Replacing residues in an 86-residue minibinder against a DUF937 domain-containing protein

The target is a DUF937 domain-containing protein from Xanthomonadaceae, possibly one domain of it: MNSNLESLAQQLSTHGNAPVPPEARQQVEQIVQQAPPQALSAGLQDAFNSDQTPPFAQMVGQLFGHANEQQKSGILGALLGGLGGASHPVVQQAGIDPNAPARATPQQVEQIAQQAQQQNPGIVGQMSQFYAQHPTLVKSLGGMALAVMLGRMHGSTRH
The binder before any replacement: SKEEFIDALYGLRGKLELGILSKENFEEMAKRIREEASKYGERLRELVEKFIELVEKARKEPPKAAEYYDEIRKALSDVLEELNSQ

A model of the two together, with the target as the first chain:
Amino acid sequence: MNSNLESLAQQLSTHGNAPVPPEARQQVEQIVQQAPPQALSAGLQDAFNSDQTPPFAQMVGQLFGHANEQQKSGILGALLGGLGGASHPVVQQAGIDPNAPARATPQQVEQIAQQAQQQNPGIVGQMSQFYAQHPTLVKSLGGMALAVMLGRMHGSTRH
Amino acid sequence: SKEEFIDALYGLRGKLELGILSKENFEEMAKRIREEASKYGERLRELVEKFIELVEKARKEPPKAAEYYDEIRKALSDVLEELNSQ
Repeated sequence: MNSNLESLAQQLSTHGNAPVPPEARQQVEQIVQQAPPQALSAGLQDAFNSDQTPPFAQMVGQLFGHANEQQKSGILGALLGGLGGASHPVVQQAGIDPNAPARATPQQVEQIAQQAQQQNPGIVGQMSQFYAQHPTLVKSLGGMALAVMLGRMHGSTRH
Repeated sequence: SKEEFIDALYGLRGKLELGILSKENFEEMAKRIREEASKYGERLRELVEKFIELVEKARKEPPKAAEYYDEIRKALSDVLEELNSQ
């Protein structure tokens, strides 16, 4: 990772949790599309775990709102699969209909993700790997999350 | 597109894990995944077939489906690693 990436990360961080300008978002998307998947996954894991960014579950819920129908099935499946599937009590508690995953709200998905984080020690890594394959979702992260992600990617790009 | 292919792979697994993957839906989605995989080399096609077989196996055994989830996740990871190496 070069000094241009460090400069972009610093610029992105000035936006806090707010969306970044379209030009910066396009630059991030280009970087994400060309990055090794393991490096992107490590960066996303840092962004999900940072105390400078929203909690993991809130970020997953917000990203769910930007997902298409197939991606929504994938996100909910990943969260619930680690809990043994859609029979887990949190599904009824959150009010999610597994037959209609596209109708779930960000708040309902946040509740599922909170339970998954408590009971599935690998869930942050698993979701980071999922989003690493979806650059069109990743570019929707807030500026601080993108900055954290790019900073870690610099340290991880060799492997 | 490659992202649409990846969406389909995760979507198939997601529907299984949500318990909403019917036989008809599986057959339709598997056909589309195989058609897209045919655009790549034999190694990717072999990995995709292993993934599809595991999903079908889990779909046919609903009380035991969760026992297959780790194998299915590994199989999908292998597909994605090969796909991203292209």
Structures and binding labels alike in this document come from computation, not from laboratory measurement.

The first round combined three replacements: E3M and L18N on helix 1, and N84H on helix 4. In the starting binder, E3 packed against the target's T136 and hydrogen-bonded to it, L18 lay against S73, L76, P98 and P101, and N84 packed on P37 and hydrogen-bonded to Q133. I'd call E3M, L18N and N84H together a loser for binding the target, by a large predicted margin. The model settled on no reliable placement, so the new contacts are unknown. A polar N18 probably suits the largely greasy surroundings of L18 poorly, but the three effects cannot be separated.

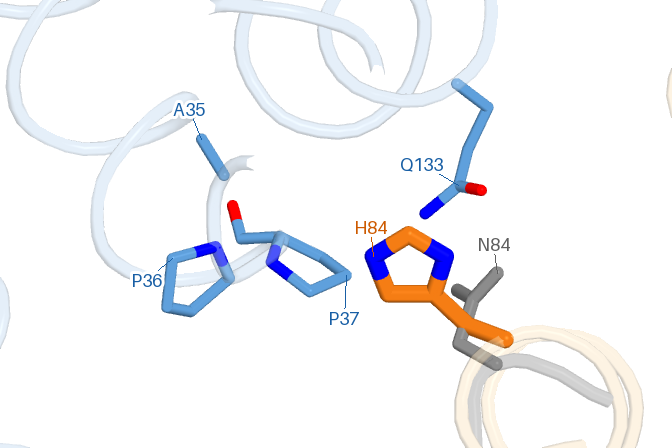
The N84H replacement, with the old side chain in gray, the new one in orange and target residues A35, P36, P37 and Q133 in blue. Here and below, any dashes link polar atoms that lie close in one sampled model; the text counts only contacts that most of the models share.

The second round kept the starting binder as the incumbent and tried E3N, A8N and G14H, all on helix 1. E3 held T136, A8 made slight contact with the target's Q70, and G14 brushed S73, G74 and G77. Predicted binding of the target by this binder after E3N, A8N and G14H deteriorated greatly. No dependable pose emerged to show what the new residues did. One plausible factor is bulk: histidine is far larger than glycine, and G14 sat close to the target.

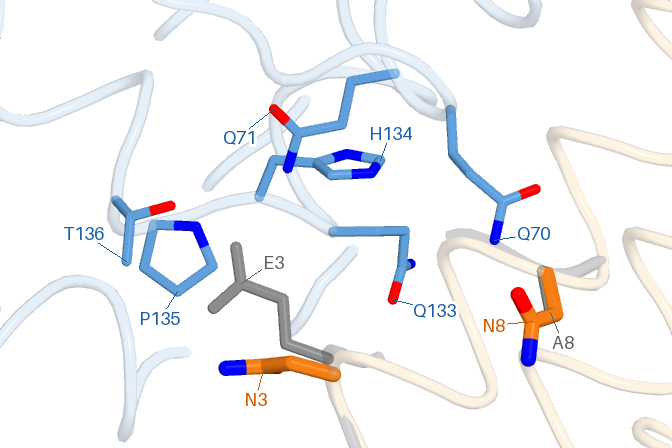
E3N and A8N beside target residues Q70, Q71, Q133, H134, P135 and T136.

The third round, again from the starting binder, brought E17A and L18F on helix 1 and I20N in the loop after it. E17 had packed on G77 and G81, L18 on S73, L76, P98 and P101, and I20 on N99. Curator note: with E17A, L18F and I20N in place, the binder plausibly binds the target much worse, as predicted. Here the contacts were visible. A17 kept only a backbone-to-backbone hydrogen bond with A86, F18 gained L80 but lost P98, and N20 hydrogen-bonded to the backbone of P98. Y69 gained G85 and R73 packed on Q126, while D7 lost its contacts with N68 and Q71. The small A17 probably filled less space than E17, though that need not be the main cause.

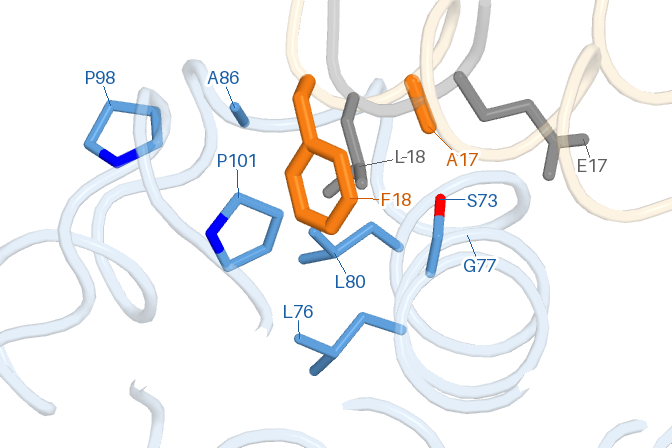
E17A and L18F with target residues S73, L76, G77, L80, A86, P98 and P101.

The fourth round tested E3D on helix 1 with Y69A and R73Q on helix 4, still on the starting binder. E3 held T136, Y69 packed on G81, and the side chain of R73 hydrogen-bonded to Q126 and to the backbone of A78. In silico, the affinity of the E3D, Y69A and R73Q variant declined sharply relative to the incumbent. Its contacts could not be read with confidence. Y69A removed a large aromatic ring, which probably cost packing, but the round does not isolate that loss.

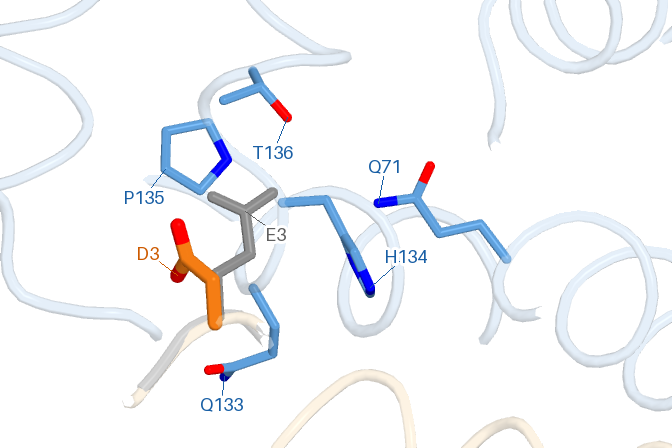
E3D near target residues Q71, Q133, H134, P135 and T136.

The fifth round made one replacement in the starting binder, I20V, in the loop after helix 1. I20 had packed on N99. I'd call I20V a winner for binding the target, by prediction, and it became the new incumbent. V20 packed on both P98 and N99. The slightly smaller greasy side chain may simply have fitted this spot better.

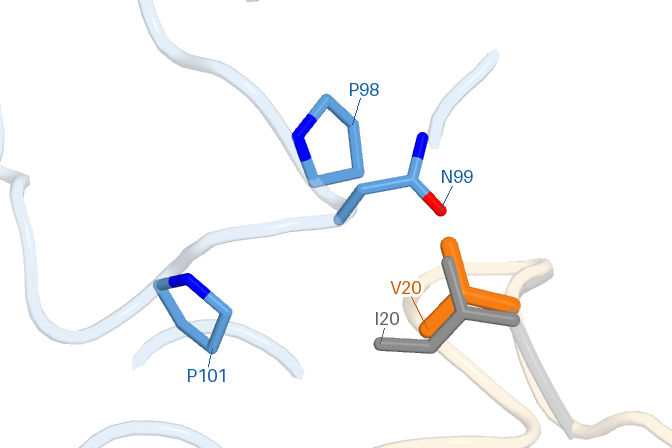
I20V beside target residues P98, N99 and P101.

The sixth round started from the binder carrying V20 and tried E17R, L18A and V20E. E17 packed on G77 and G81, L18 on S73, L76, G77, P98 and P101, and V20 on P98 and N99. Predicted binding of the target by this binder after E17R, L18A and V20E deteriorated by a wide margin. The modelled placement was too uncertain to assign new contacts. L18A left a much smaller greasy side chain, a likely loss of packing, although either of the other two changes could also have contributed.

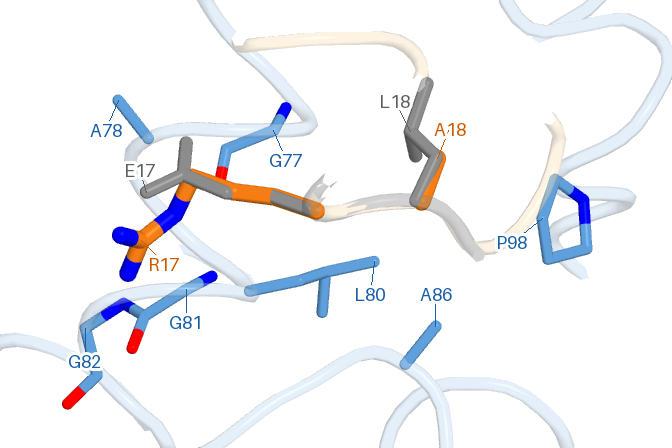
E17R and L18A with target residues G77, A78, L80, G81, G82, A86 and P98.

With V20 retained, the seventh round tried Y10V, G11F and L18K along helix 1. Y10 packed on F130, Q133 and H134, G11 lay at the edge of Q70, and L18 occupied the site around L76 and the prolines P98 and P101. Curator note: with Y10V, G11F and L18K in place, the binder is predicted to bind the target far worse. Where the new side chains would rest remained unresolved. A charged K18 was probably unwelcome among those greasy neighbors, but it shared the round with two other changes.

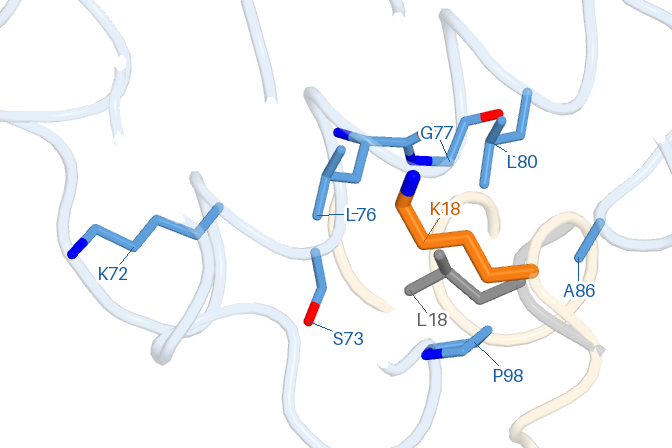
L18K beside target residues K72, S73, L76, G77, L80, A86 and P98.

The eighth round applied D7M, Y10R and E17D, all on helix 1, to the same incumbent. D7 hydrogen-bonded to N68, Q71 and H134, Y10 packed on F130, Q133 and H134, and E17 packed on G77 and G81. In silico, the D7M, Y10R and E17D variant's affinity fell far below that of the incumbent. The model offered no trustworthy new contacts. M7 cannot replace the hydrogen bonds of D7's acidic side chain, so their loss is a reasonable suspect, not a proven cause.

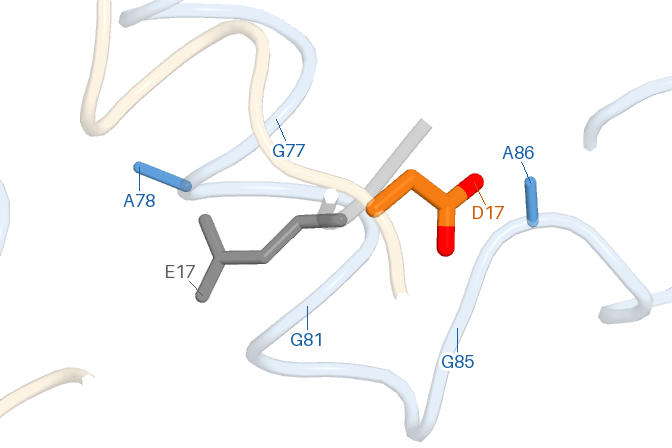
E17D near target residues G77, A78, G81, G85 and A86.

The ninth round was a single replacement on helix 1, K15D. In the V20 incumbent, K15 made only light contact with the target's S73. I'd call K15D a loser for binding the target, and a heavy one by prediction. The resulting pose was not reliable. The replacement turned a positive charge into a negative one, which may matter, but one light contact does not explain so large a drop.

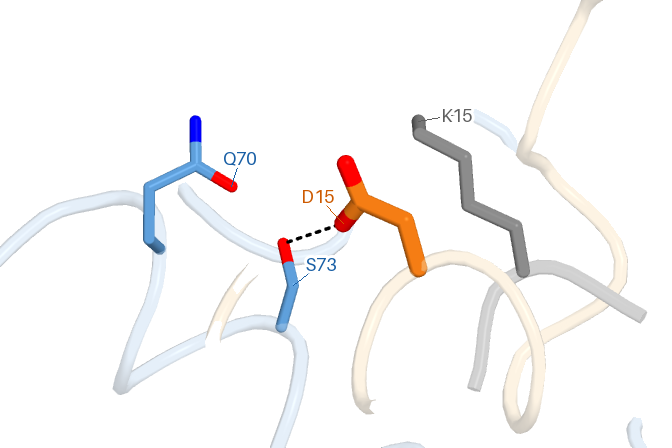
K15D with target residues Q70 and S73.

The tenth round put R32W on helix 2 together with L80E and N84T on helix 4, leaving V20 in place. R32 lightly touched Q70, L80 packed on Q133, and N84 packed on P37 while hydrogen-bonding to Q133. Predicted binding of the target by this binder after R32W, L80E and N84T deteriorated severely. The new arrangement stayed unclear. Replacing greasy L80 with a charged residue probably weakened its packing, though the decline belongs to the whole set.

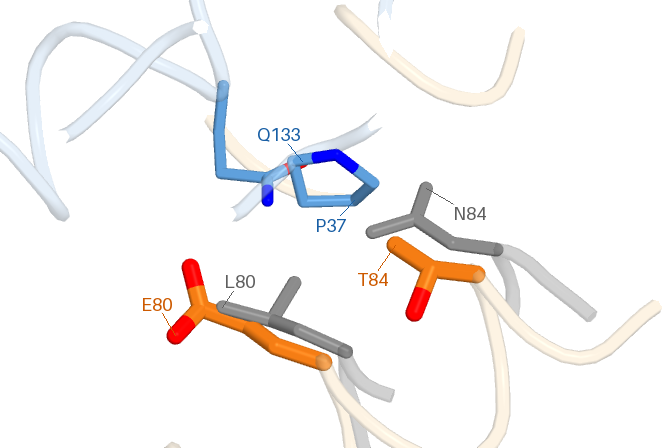
N84T and L80E beside target residues P37 and Q133.

The eleventh round introduced A8P and L18Y on helix 1 and R32L on helix 2, again from the V20 binder. A8 and R32 each grazed Q70, while L18 packed on S73, L76, G77, P98 and P101. Curator note: with A8P, L18Y and R32L in place, the binder plausibly binds the target much worse, according to the prediction. No new contacts could be assigned with confidence. Proline tends to disrupt a helix, so P8 may have disturbed helix 1, but the other replacements remain possible contributors.

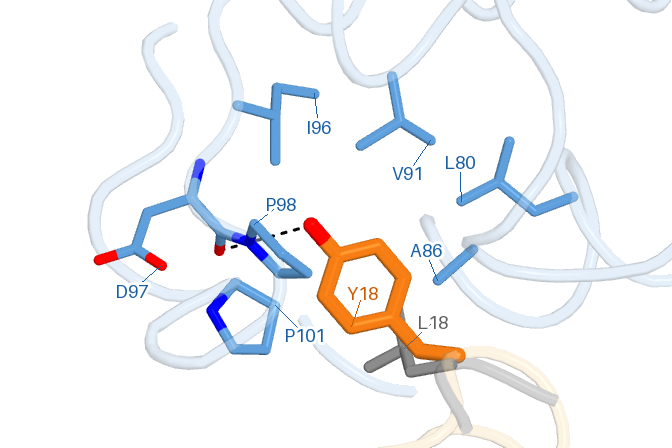
L18Y with target residues L80, A86, V91, I96, D97, P98 and P101.

The twelfth round combined E3M and A8L on helix 1 with R32K on helix 2. In the V20 incumbent, E3 packed on P135 and T136 and hydrogen-bonded to T136, while A8 and R32 had only slight contact with Q70. In silico, the E3M, A8L and R32K variant's affinity was on par with the incumbent, which was kept. M3 and K32 held no steady target contact, and L8 still only skimmed Q70. The lost hydrogen bond at position 3 was apparently affordable in this combination, or offset by something the contacts do not show.

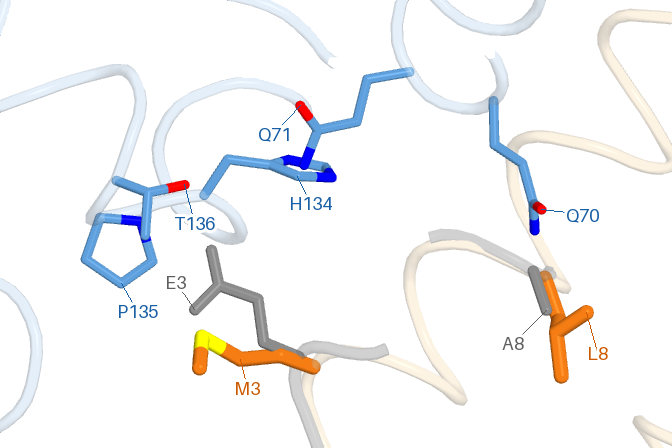
E3M and A8L near target residues Q70, Q71, H134, P135 and T136.

The thirteenth round returned to helix 1 for E17I alone, on the V20 incumbent. E17 packed on G77 and G81. I'd call E17I neutral for binding the target, as predicted, and it was not carried forward. I17 packed on G77, L80 and G81, and Y69 gained G85, but E3 lost its packing on T136 and L18 lost L76 and G77. The greasier I17 suited L80, and the losses elsewhere may have canceled that gain.

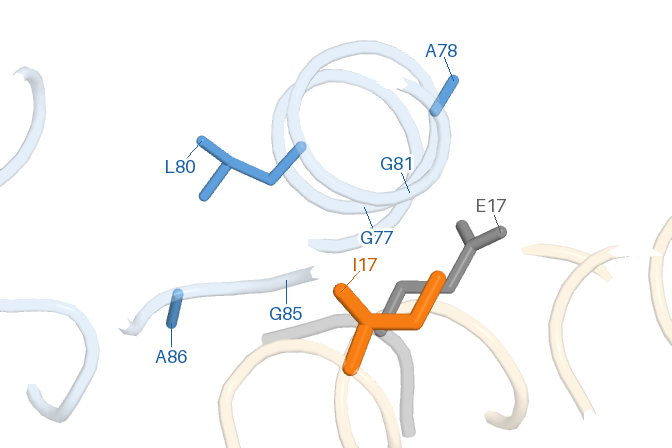
E17I with target residues G77, A78, L80, G81, G85 and A86.

The fourteenth round tried E3V and L18F on helix 1 with R73L on helix 4, in the incumbent with E17 and V20. E3 touched P135 and T136, L18 packed around L76 and the prolines, and R73 hydrogen-bonded to Q126 and the backbone of A78. Predicted binding of the target by this binder after E3V, L18F and R73L deteriorated greatly. The model gave no firm view of the altered interface. L73 could not make the side-chain hydrogen bonds of R73, a plausible but unisolated cost.

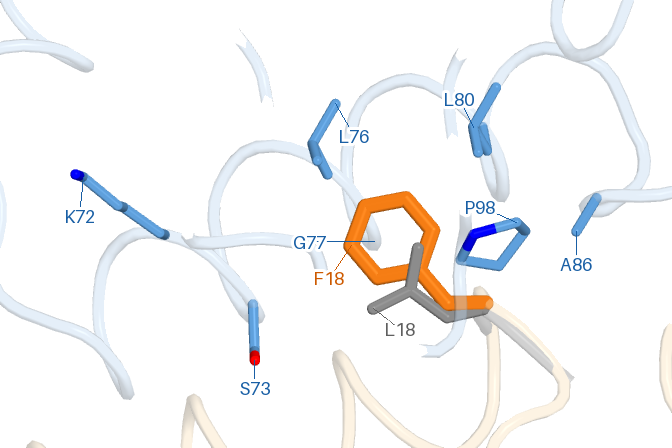
L18F beside target residues K72, S73, L76, G77, L80, A86 and P98.

The fifteenth round joined E17I on helix 1 with R32E on helix 2 and I52L on helix 3. E17 packed on G77 and G81, R32 just reached Q70, and I52 had no steady target contact. Curator note: with E17I, R32E and I52L in place, the binder plausibly binds the target better, by prediction, and all three joined V20 in the incumbent. I17 packed on G77, L80 and G81 and formed a backbone-to-backbone hydrogen bond with A86. A66 gained G84, and Y69 gained G84 and G85, while R73 lost its hydrogen bonds and L18 lost G77. E32 and L52 made no steady contact. Greasy packing by I17 probably helped, but E17I alone had been neutral, and the contacts do not reveal what the other two added.

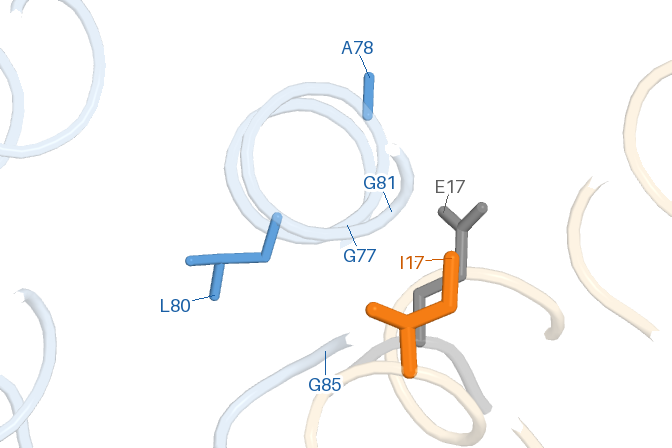
E17I with target residues G77, A78, L80, G81 and G85.

The overall best was this last binder, carrying E17I, I20V, R32E and I52L, and its predicted binding was far better than that of the starting binder: SKEEFIDALYGLRGKLILGVLSKENFEEMAKEIREEASKYGERLRELVEKFLELVEKARKEPPKAAEYYDEIRKALSDVLEELNSQ

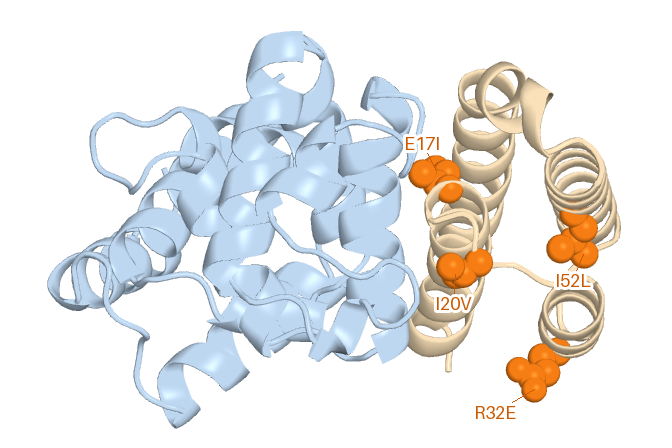
The whole final complex, with the target in pale blue, the binder in pale orange and the side chains that differ from the start as orange spheres.

For this target, the predictions favor a greasy stretch late in helix 1 and in the loop after it. Position 18 kept leucine against S73, P98 and P101; N, A, K, F and Y there all appeared in losing sets, though none was tested alone. Position 20 favored valine on P98 and N99, the clearest single gain. Position 17 accepted isoleucine against G77, L80 and G81, but its benefit appeared only alongside R32E and I52L.

Around this stretch, the final model kept D7 for hydrogen bonds to N68, Q71 and H134, Y10 for packing on F130, Q133 and H134, Y69 for the glycines G81, G84 and G85, and N84 for P37 and Q133. Replacements at these positions fared badly only in groups, so keeping the originals is the cautious choice. E3 bonded to T136, yet E3M was tolerated in one set, so that contact looks useful rather than essential. R73 lost its hydrogen bonds in the best binder, so they too seem dispensable there.

The plainest warning is K15D, a large predicted loss from one replacement. It is also sensible to be wary of polar or charged side chains at positions 18 and 20, of bulk at G14 and of proline within helix 1, though those cautions rest on combined changes.